Student: Which surface of the target does this binder cover?

Tutor: The target is an ImmA/IrrE family metallo-endopeptidase from Vagococcus. The binder, a 77-residue helical minibinder, lies across a group of its strands and their adjoining loops, a largely hydrophobic patch with some charged residues.

Student: Here is the target sequence: MNKLESIYNRTKTFNPFLIAEHEGIEYKYVEASLEFEGQTSNVLGKPLIILNSSLIDSPKKFVVMAHEVCHVLLHNGLISYYTLGSLQQSKMEYEANKFTSILLINFFVEHTGDMPDSFQAIKSAFMLEDDYEKFYFDWRDYYSLIFKIQYMKN

And here is the starting binder: MIIDNIIIYILEVLAERIKEFPNEDVKEEVIEQLKQKRKQVTGPKSLKYLEEVAKVFGENYGPEAQEKFQEILKEEQ

In silico complex, binder last:
């Protein structure tokens, strides 16, 4: 994935919070109802990520933040999202979930030094929903990005 | 349900960014942002923040701009 490689080359990390900080993406934790997880809003052409403060001590924050960072970097901060039809919105959310999955497998390798040995390993690490399993085989095919980057460091 | 803290924070940021980018190209974007954000304002507390955005907009773009902003606020009653 050329976009993810470019992000890593600029930021030297797959941690979505550090990516956001390196890219100058403003984000804030806000108290809200528990069904709210996160949102990317466009405010005068500049993105703003909002996270539920209930996530601060949960590993799920990495899933939510990765998803919102995708909207900033790949979806132009959702500048036109709410004028789109529901089909286009669904395609953008599918893309965000796929990006999230690939980012998190690379983040897992960054932090642990090892590939996850199953989807359950990633699911347990980040509290992923089961519907992320469909991306597991895709990220297996893209794990060479991690090995390429790690070999270049060594 | 807890109050609409999300839209309140967004409106605070909108007011701040209006002050940072006061030029004619931003004026029309502020109006479009108002139309979108107005749909999310559901209570008296968030309405106060929306009215503050209107005030900041008028201070930076003049009373004609503020009047147009106020017309949009009334349309969604």
């Amino acid at each position: 994935m050329n976009k993810l490689e470019s992000i890593y080359n600029r930021t030297k990390t797959f941690n979505p919070f550090l990516i956001a900080e390196h890219e100058g993406i403003e984000y804030k934790y806000v108290e809200a109802s528990l069904e709210f997880e996160g949102q990317t809003s466009n405010v005068l052409g500049k993105p703003l990520i909002i996270l539920n403060s209930s996530l601060i001590d949960s590993p799920k924050k990495f899933v939510v933040m990765a998803h919102e960072v995708c909207h900033v970097l790949l979806h132009n901060g959702l500048i036109s999202y709410y004028t789109l039809g529901s089909l286009q919105q669904s395609k953008m959310e599918y893309e965000a979930n796929k990006f999230t999955s690939i980012l998190l497998i690379n983040f897992f390798v960054e932090h642990t030094g090892d590939m996850p040995d199953s989807f359950q390993a990633i699911k347990s690490a980040f509290m992923l929903e089961d519907d992320y399993e469909k991306f597991y085989f895709d990220w297996r095919d893209y794990y060479s990005l991690i090995f390429k980057i790690q070999y270049m460091k060594n | 349900m807890i109050i609409d803290n999300i839209i309140i924070y967004i409106l605070e940021v909108l007011a701040e960014r209006i002050k940072e980018f006061p030029n004619e190209d931003v004026k029309e974007e502020v109006i479009e942002q108002l139309k979108q954000k107005r749909k999310q304002v559901t209570g008296p507390k968030s309405l106060k923040y929306l009215e503050e955005v209107a005030k900041v907009f008028g201070e930076n773009y003049g009373p004609e701009a503020q009047e147009k902003f106020q017309e949009i606020l009334k349309e969604e009653q």

How do they meet?

Tutor: All structures and effects on binding here are computed, not measured. The binder's first helix lays I6, Y9, I10, V13 and L14 along the patch, while its R17 forms a salt bridge with target E26. The second helix rests against target V43 and L44. Each trial alters the best binder so far, the working design.

Student: Judge the variant with I3N, K68E, I72T and E76N: does predicted binding drop?

Tutor: No, it climbs. Binder I3 has no lasting contact, whereas N3 hydrogen-bonds to target S33, including its backbone. The other changes lie in the fourth helix, off the interface. The new bonds may help, but no change is tested alone. All four enter the working design.

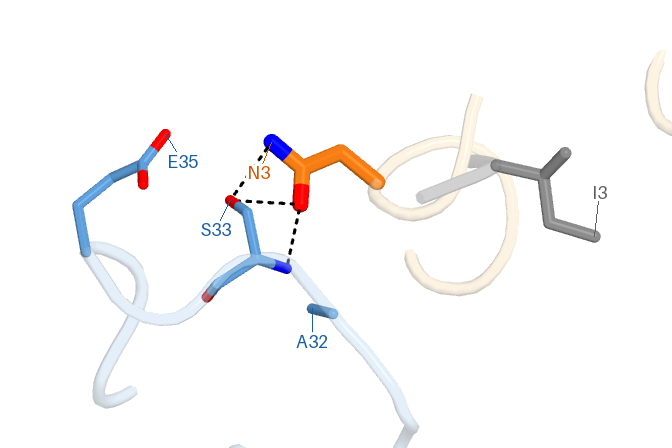
I3N near target A32 and S33, with the old binder laid onto the new pose, the old side chain gray, the new one orange and target residues blue. Here and below, any dashes link polar atoms that lie close in one sampled model; the discussion ignores those that don't recur across predictions.

Student: Up, down, or flat: predicted binding after Y9L, L14F and E75R?

Tutor: Flat. Leucine at binder position 9 gives up the hydrogen bond to target E26 and contact with L48, but still meets K28, V30 and I50. F14 covers target V43 and L44 as leucine does, and R75 is off the interface. Most hydrophobic contact survives, which may explain the tie. The working design stays.

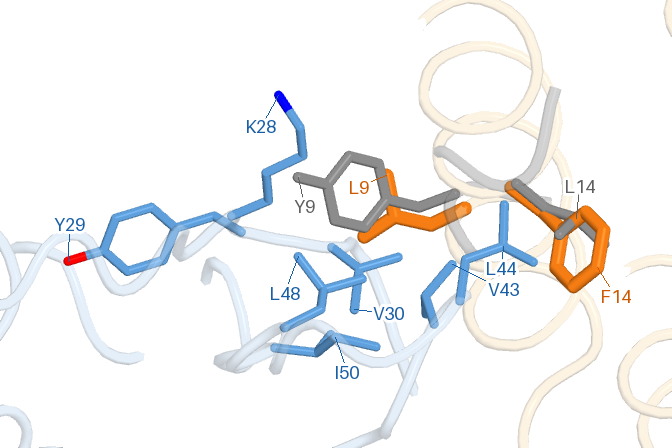
Y9L and L14F with target K28, V30, V43, L44 and I50.

Student: Are I6V and E64Q tolerated without loss of affinity?

Tutor: Yes, with predicted affinity about unchanged. The shorter V6 loses target A32 but holds F36 and I50, which seems sufficient. Binder position 64 makes no steady contact either way. Neither change is kept.

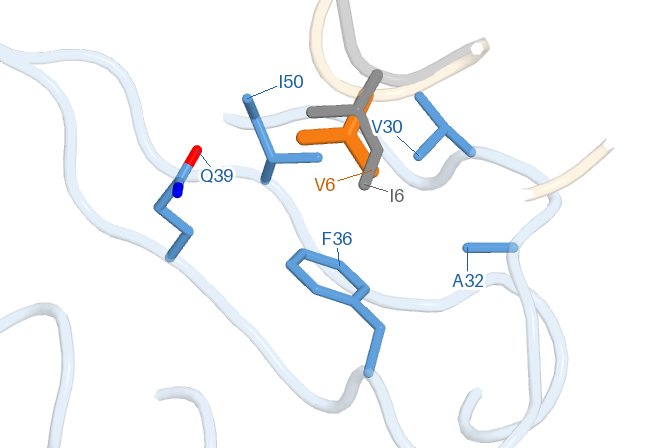
I6V beside target A32, F36 and I50.

Student: Following N5L, I6F, R17K and E29Q, how does the binder compare with the working design?

Tutor: It is predicted to bind far worse, with no reliable placement, so I can only reason from the old contacts. Leucine's side chain cannot replace N5's hydrogen bond to the target E31 backbone. Lysine keeps R17's charge but lacks its branched head, and may struggle to link target E26 with the backbone of V43 and K46. Any of the four could contribute.

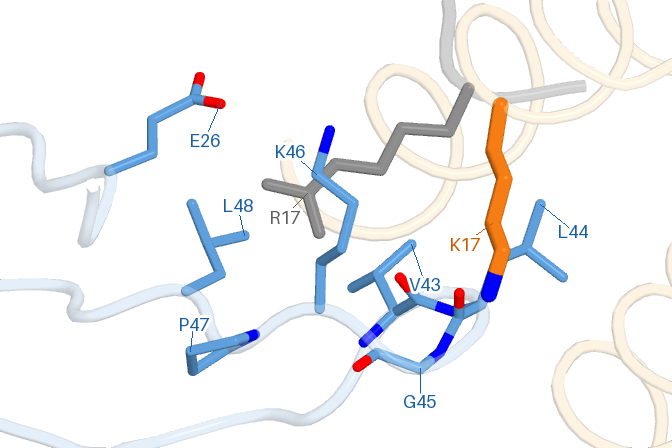
R17K near target E26, V43 and K46, with the variant laid onto the earlier design's pose.

Student: Evaluate the effect of I10F and V30I on affinity.

Tutor: Predicted affinity decreases. Binder I10 rests on target I50, while the larger F10 meets S41 and V43 instead. In the second helix, I30 still touches target L44, but binder V26 no longer does. Extra bulk at either position may disturb the fit.

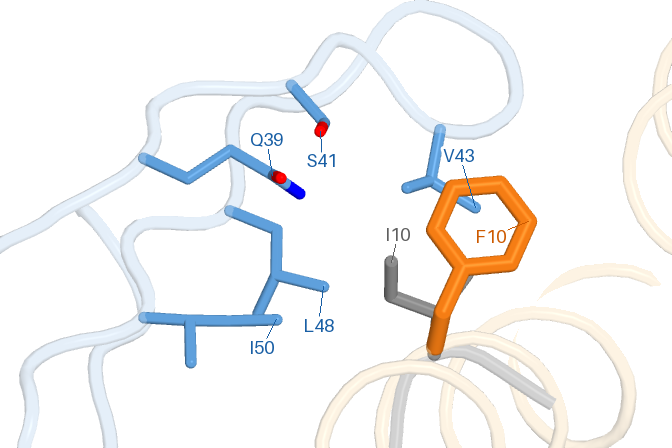
I10F among target S41, V43 and I50.

Student: Judge the variant with I10L, R17D and Q33F: does predicted binding drop?

Tutor: Yes, it drops. The short, negative D17 loses the salt bridge to target E26 and the backbone bonds, and only grazes V43 and K46. F33 keeps target V43 but loses glutamine's hydrogen bond to the L44 backbone. L10 retains target I50 and adds S41 and V43, so the lost polar bonds seem the likelier cause.

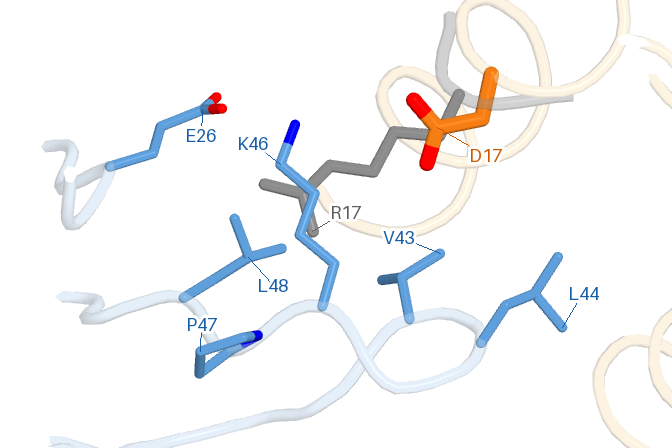
R17D with target E26, V43 and K46.

Student: Up, down, or flat: predicted binding after N5E, I7L and Q33L?

Tutor: Down. Binder N5 and Q33 hydrogen-bond to the target backbone at E31 and L44, respectively. E5 merely brushes the target, L33 has no stable contact, and position 7 has none before or after. The two amides probably help pin the binder in place.

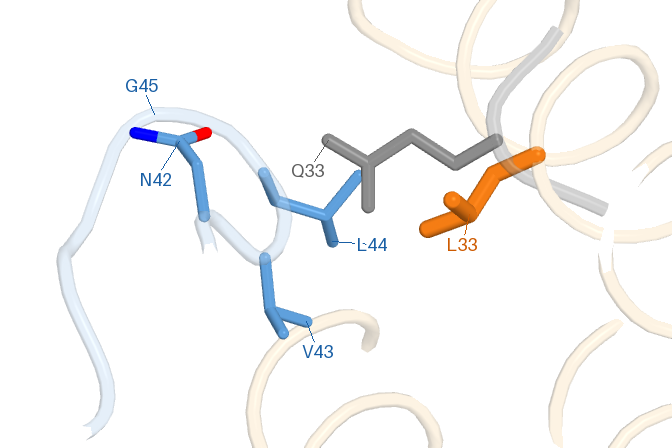
Q33L near target N42, V43 and L44.

Student: Are Y9N, E12Q, V13Q and L14V tolerated without loss of affinity?

Tutor: No, predicted affinity is lost. Of tyrosine's partners, N9 keeps only target V30, and V14 no longer reaches target L44. Q13 adds a hydrogen bond to target E26 and Q12 skims K28, but apparently neither makes up for the first helix's reduced hydrophobic face.

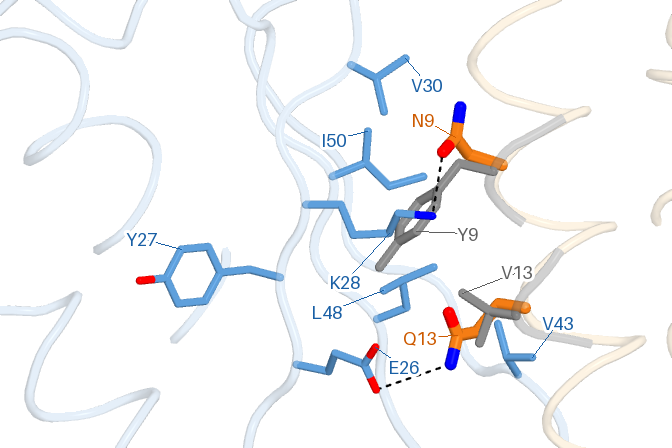
Y9N and V13Q with target E26, V30, V43 and L48.

Student: Following L11V and L14Y, how does the binder compare with the working design?

Tutor: It is predicted to bind far worse. Y14 meets target V43 and L44 just as leucine does, and position 11 stays off the interface. Small shifts elsewhere don't explain so large a fall. A poorly accommodated hydroxyl, or valine's weaker tendency to form a helix, is only a guess.

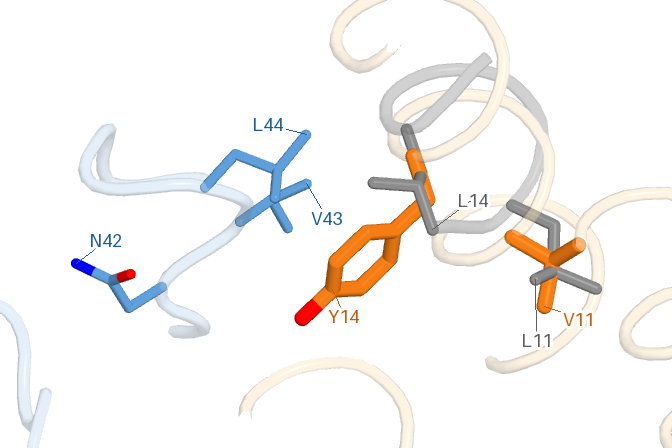
L14Y and L11V with target N42, V43 and L44.

Student: Evaluate the effect of Y9L, L34A and E75R on affinity.

Tutor: Predicted affinity increases, and all three join the working design. L9 keeps only target K28 and I50, but other binder residues gain contacts: I6 with target V30, V13 with K28, and R17 with the P47 backbone. Binder N3 loses its bonds to target S33. Neither A34 nor R75 engages the target. The earlier tie had L14F in place of L34A, so adding alanine or keeping L14 may matter.

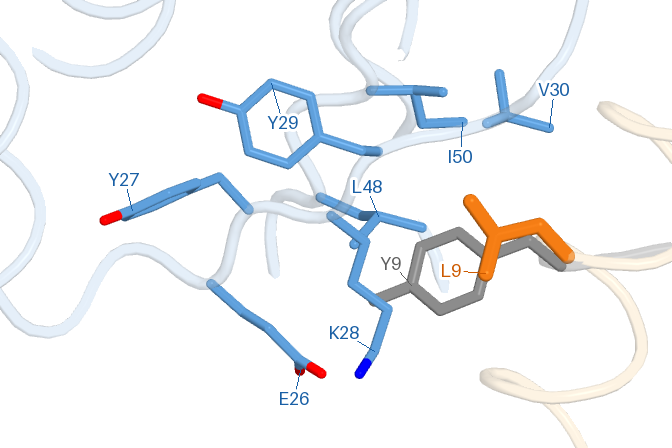
Y9L beside target E26, K28, V30 and I50.

Student: Judge the variant with I10T, L14F, E16D and R17K: does predicted binding drop?

Tutor: Yes, sharply, and the binder's position becomes uncertain. Threonine puts a polar group where I10 meets target I50, and lysine may not sustain R17's network of bonds. R17K also appears in an earlier collapse, which makes it a suspect, though never an isolated one.

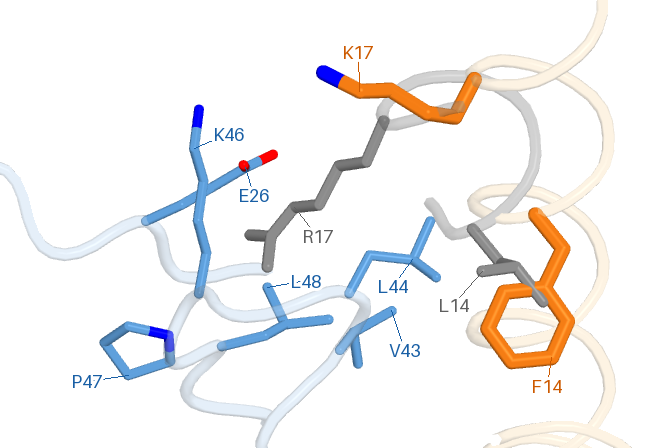
R17K and L14F with target E26, V43, L44 and K46.

Student: Up, down, or flat: predicted binding after I6V, L14F and V30L?

Tutor: Down. V6 keeps target F36 but loses target V30 and A32. Binder F14 and L30 retain their partners, while E29 comes off target L44. Since I6V and L14F each appear in a tie, suspicion leans toward V30L.

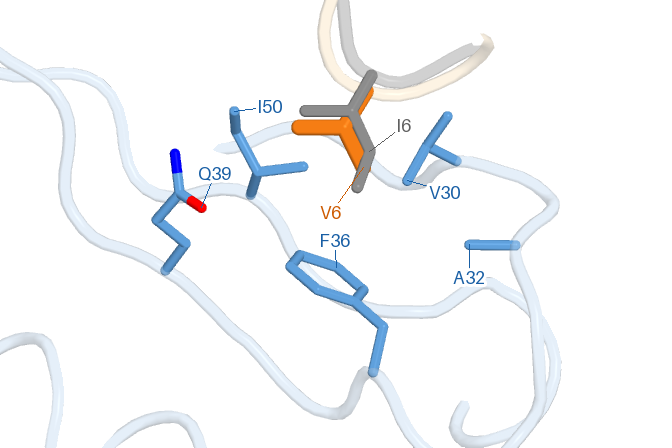
I6V with target V30, A32 and F36.

Student: Are I10Y, L14K and V30I tolerated without loss of affinity?

Tutor: No, much predicted affinity is lost, and no trustworthy pose remains. Lysine brings a charge to where L14 covers hydrophobic target V43 and L44, and tyrosine may be too large for I10's place on target I50. Both are inferences from the old contacts.

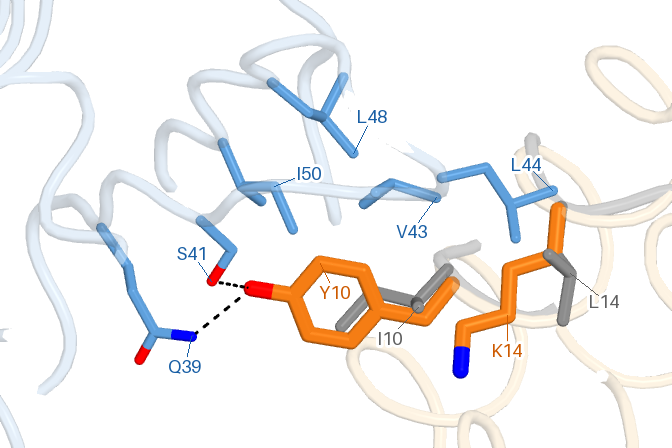
I10Y and L14K with target V43, L44 and I50.

Student: Following L9W, I18T and Q33F, how does the binder compare with the working design?

Tutor: It is predicted to bind far worse. W9 adds target V30 and L48 to leucine's partners, so broader contact is no guarantee. T18, like isoleucine, hardly reaches target L44, while F33 loses both the contact and the backbone bond there. That loss is a plausible contributor.

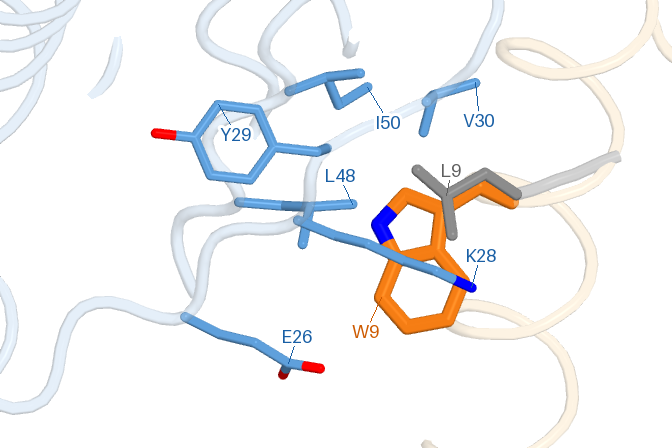
L9W among target K28, V30, L48 and I50.

Student: Evaluate the effect of I2F and G43T on affinity.

Tutor: Predicted affinity increases. Near the binder's N-terminus, I2 touches target A32 and S33, whereas F2 lies against Q39, perhaps giving that end a better resting place. Binder T43 sits in a loop without steady target contact, though it could help indirectly. Both enter the working design.

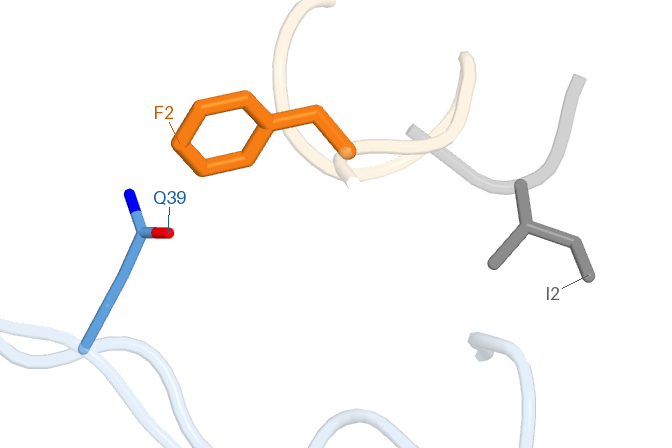
I2F beside target Q39, with the old binder laid onto the new pose.

Student: Judge the variant with I6V, L14F and V56A: does predicted binding drop?

Tutor: No, it holds steady. V6 loses target A32 but keeps F36, F14 still covers target V43 and L44, and A56 is off the interface. Binder positions 6 and 14 again seem to allow these hydrophobic swaps. The working design stays.

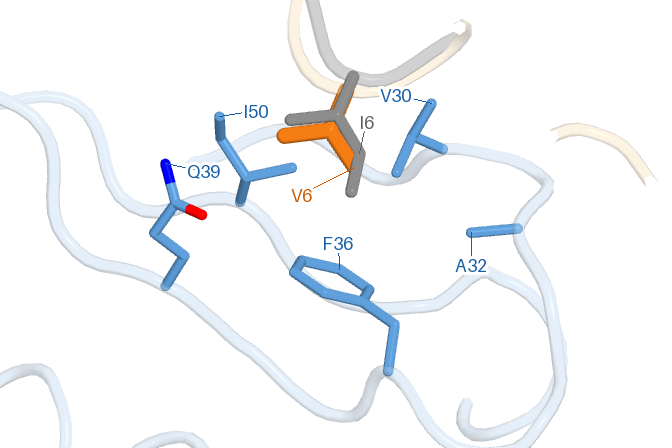
I6V near target A32 and F36.

Student: Up, down, or flat: predicted binding after V30L and Y61H?

Tutor: Far down. Binder V30 nestles against target L44, but L30 scarcely touches it. Position 61, in the third helix, has no steady target contact either way. Leucine may fit poorly, or histidine may unsettle the binder's fold; the contacts alone don't account for the size of the drop.

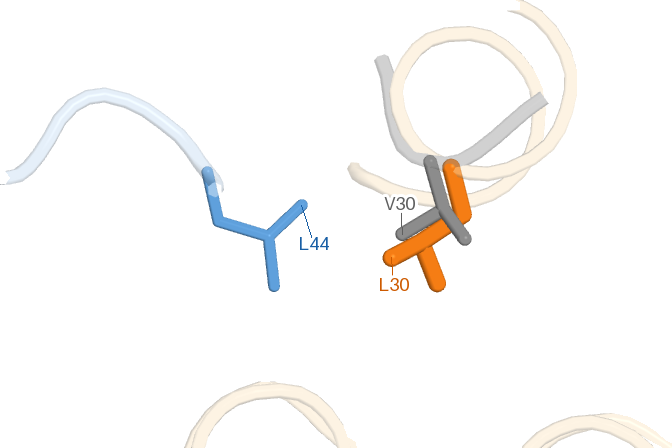
V30L beside target L44.

Student: Are F2W, N3T, R17Y and I18L tolerated without loss of affinity?

Tutor: No, predicted affinity falls steeply, and the binder cannot be placed with confidence. Tyrosine cannot form R17's salt bridge to target E26, though changing F2 and N3, which rest on target Q39 and A32, may also cost something.

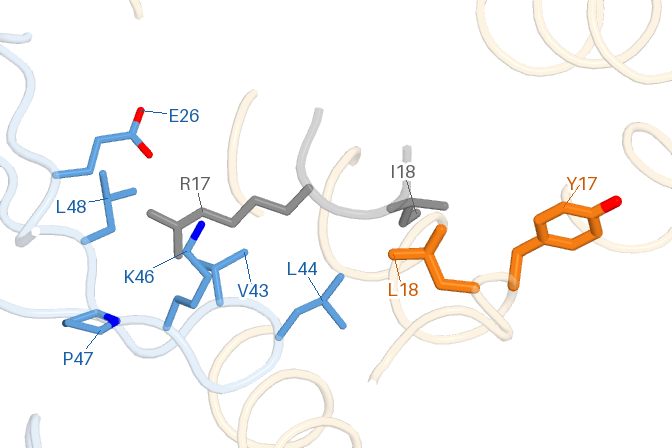
R17Y and I18L near target E26, L44 and K46, with the variant laid onto the earlier design's pose.

Student: Which design comes out best overall?

Tutor: The one carrying I2F, I3N, Y9L, L34A, G43T, K68E, I72T, E75R and E76N. It is predicted to bind far better than the start, with a confidently modelled interface. Its sequence is: MFNDNIIILILEVLAERIKEFPNEDVKEEVIEQAKQKRKQVTTPKSLKYLEEVAKVFGENYGPEAQEEFQETLKRNQ

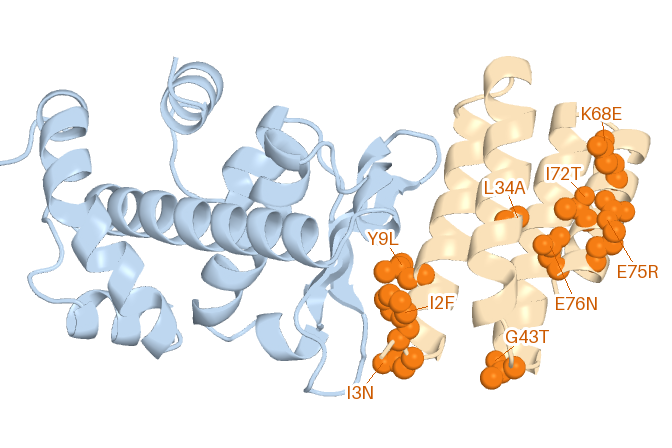
The final complex, with the target pale blue, the binder pale orange and side chains that differ from the start as orange spheres.

Student: So what does this target want from a binder?

Tutor: The predictions favor a first helix with medium-sized hydrophobic side chains: I6 on target A32 and F36, L9 and I10 on target I50, and V13 and L14 around target V43. Valine at 6, tyrosine at 9 and phenylalanine at 14 can be accommodated. They also favor a compact valine at binder position 30 against target L44, and possibly an aromatic ring at 2 against target Q39.

Around that face, they favor polar side chains that grip the target backbone: N5 at target E31, Q33 at target L44, and R17 at target V43, K46 and P47, along with its salt bridge to E26.

Because changes come in groups, blame is tentative. Still, every variant replacing binder N5, I10, R17, V30 or Q33 fares worse. The predictions favor keeping those, and avoiding polar or charged groups in the hydrophobic face, particularly at position 14.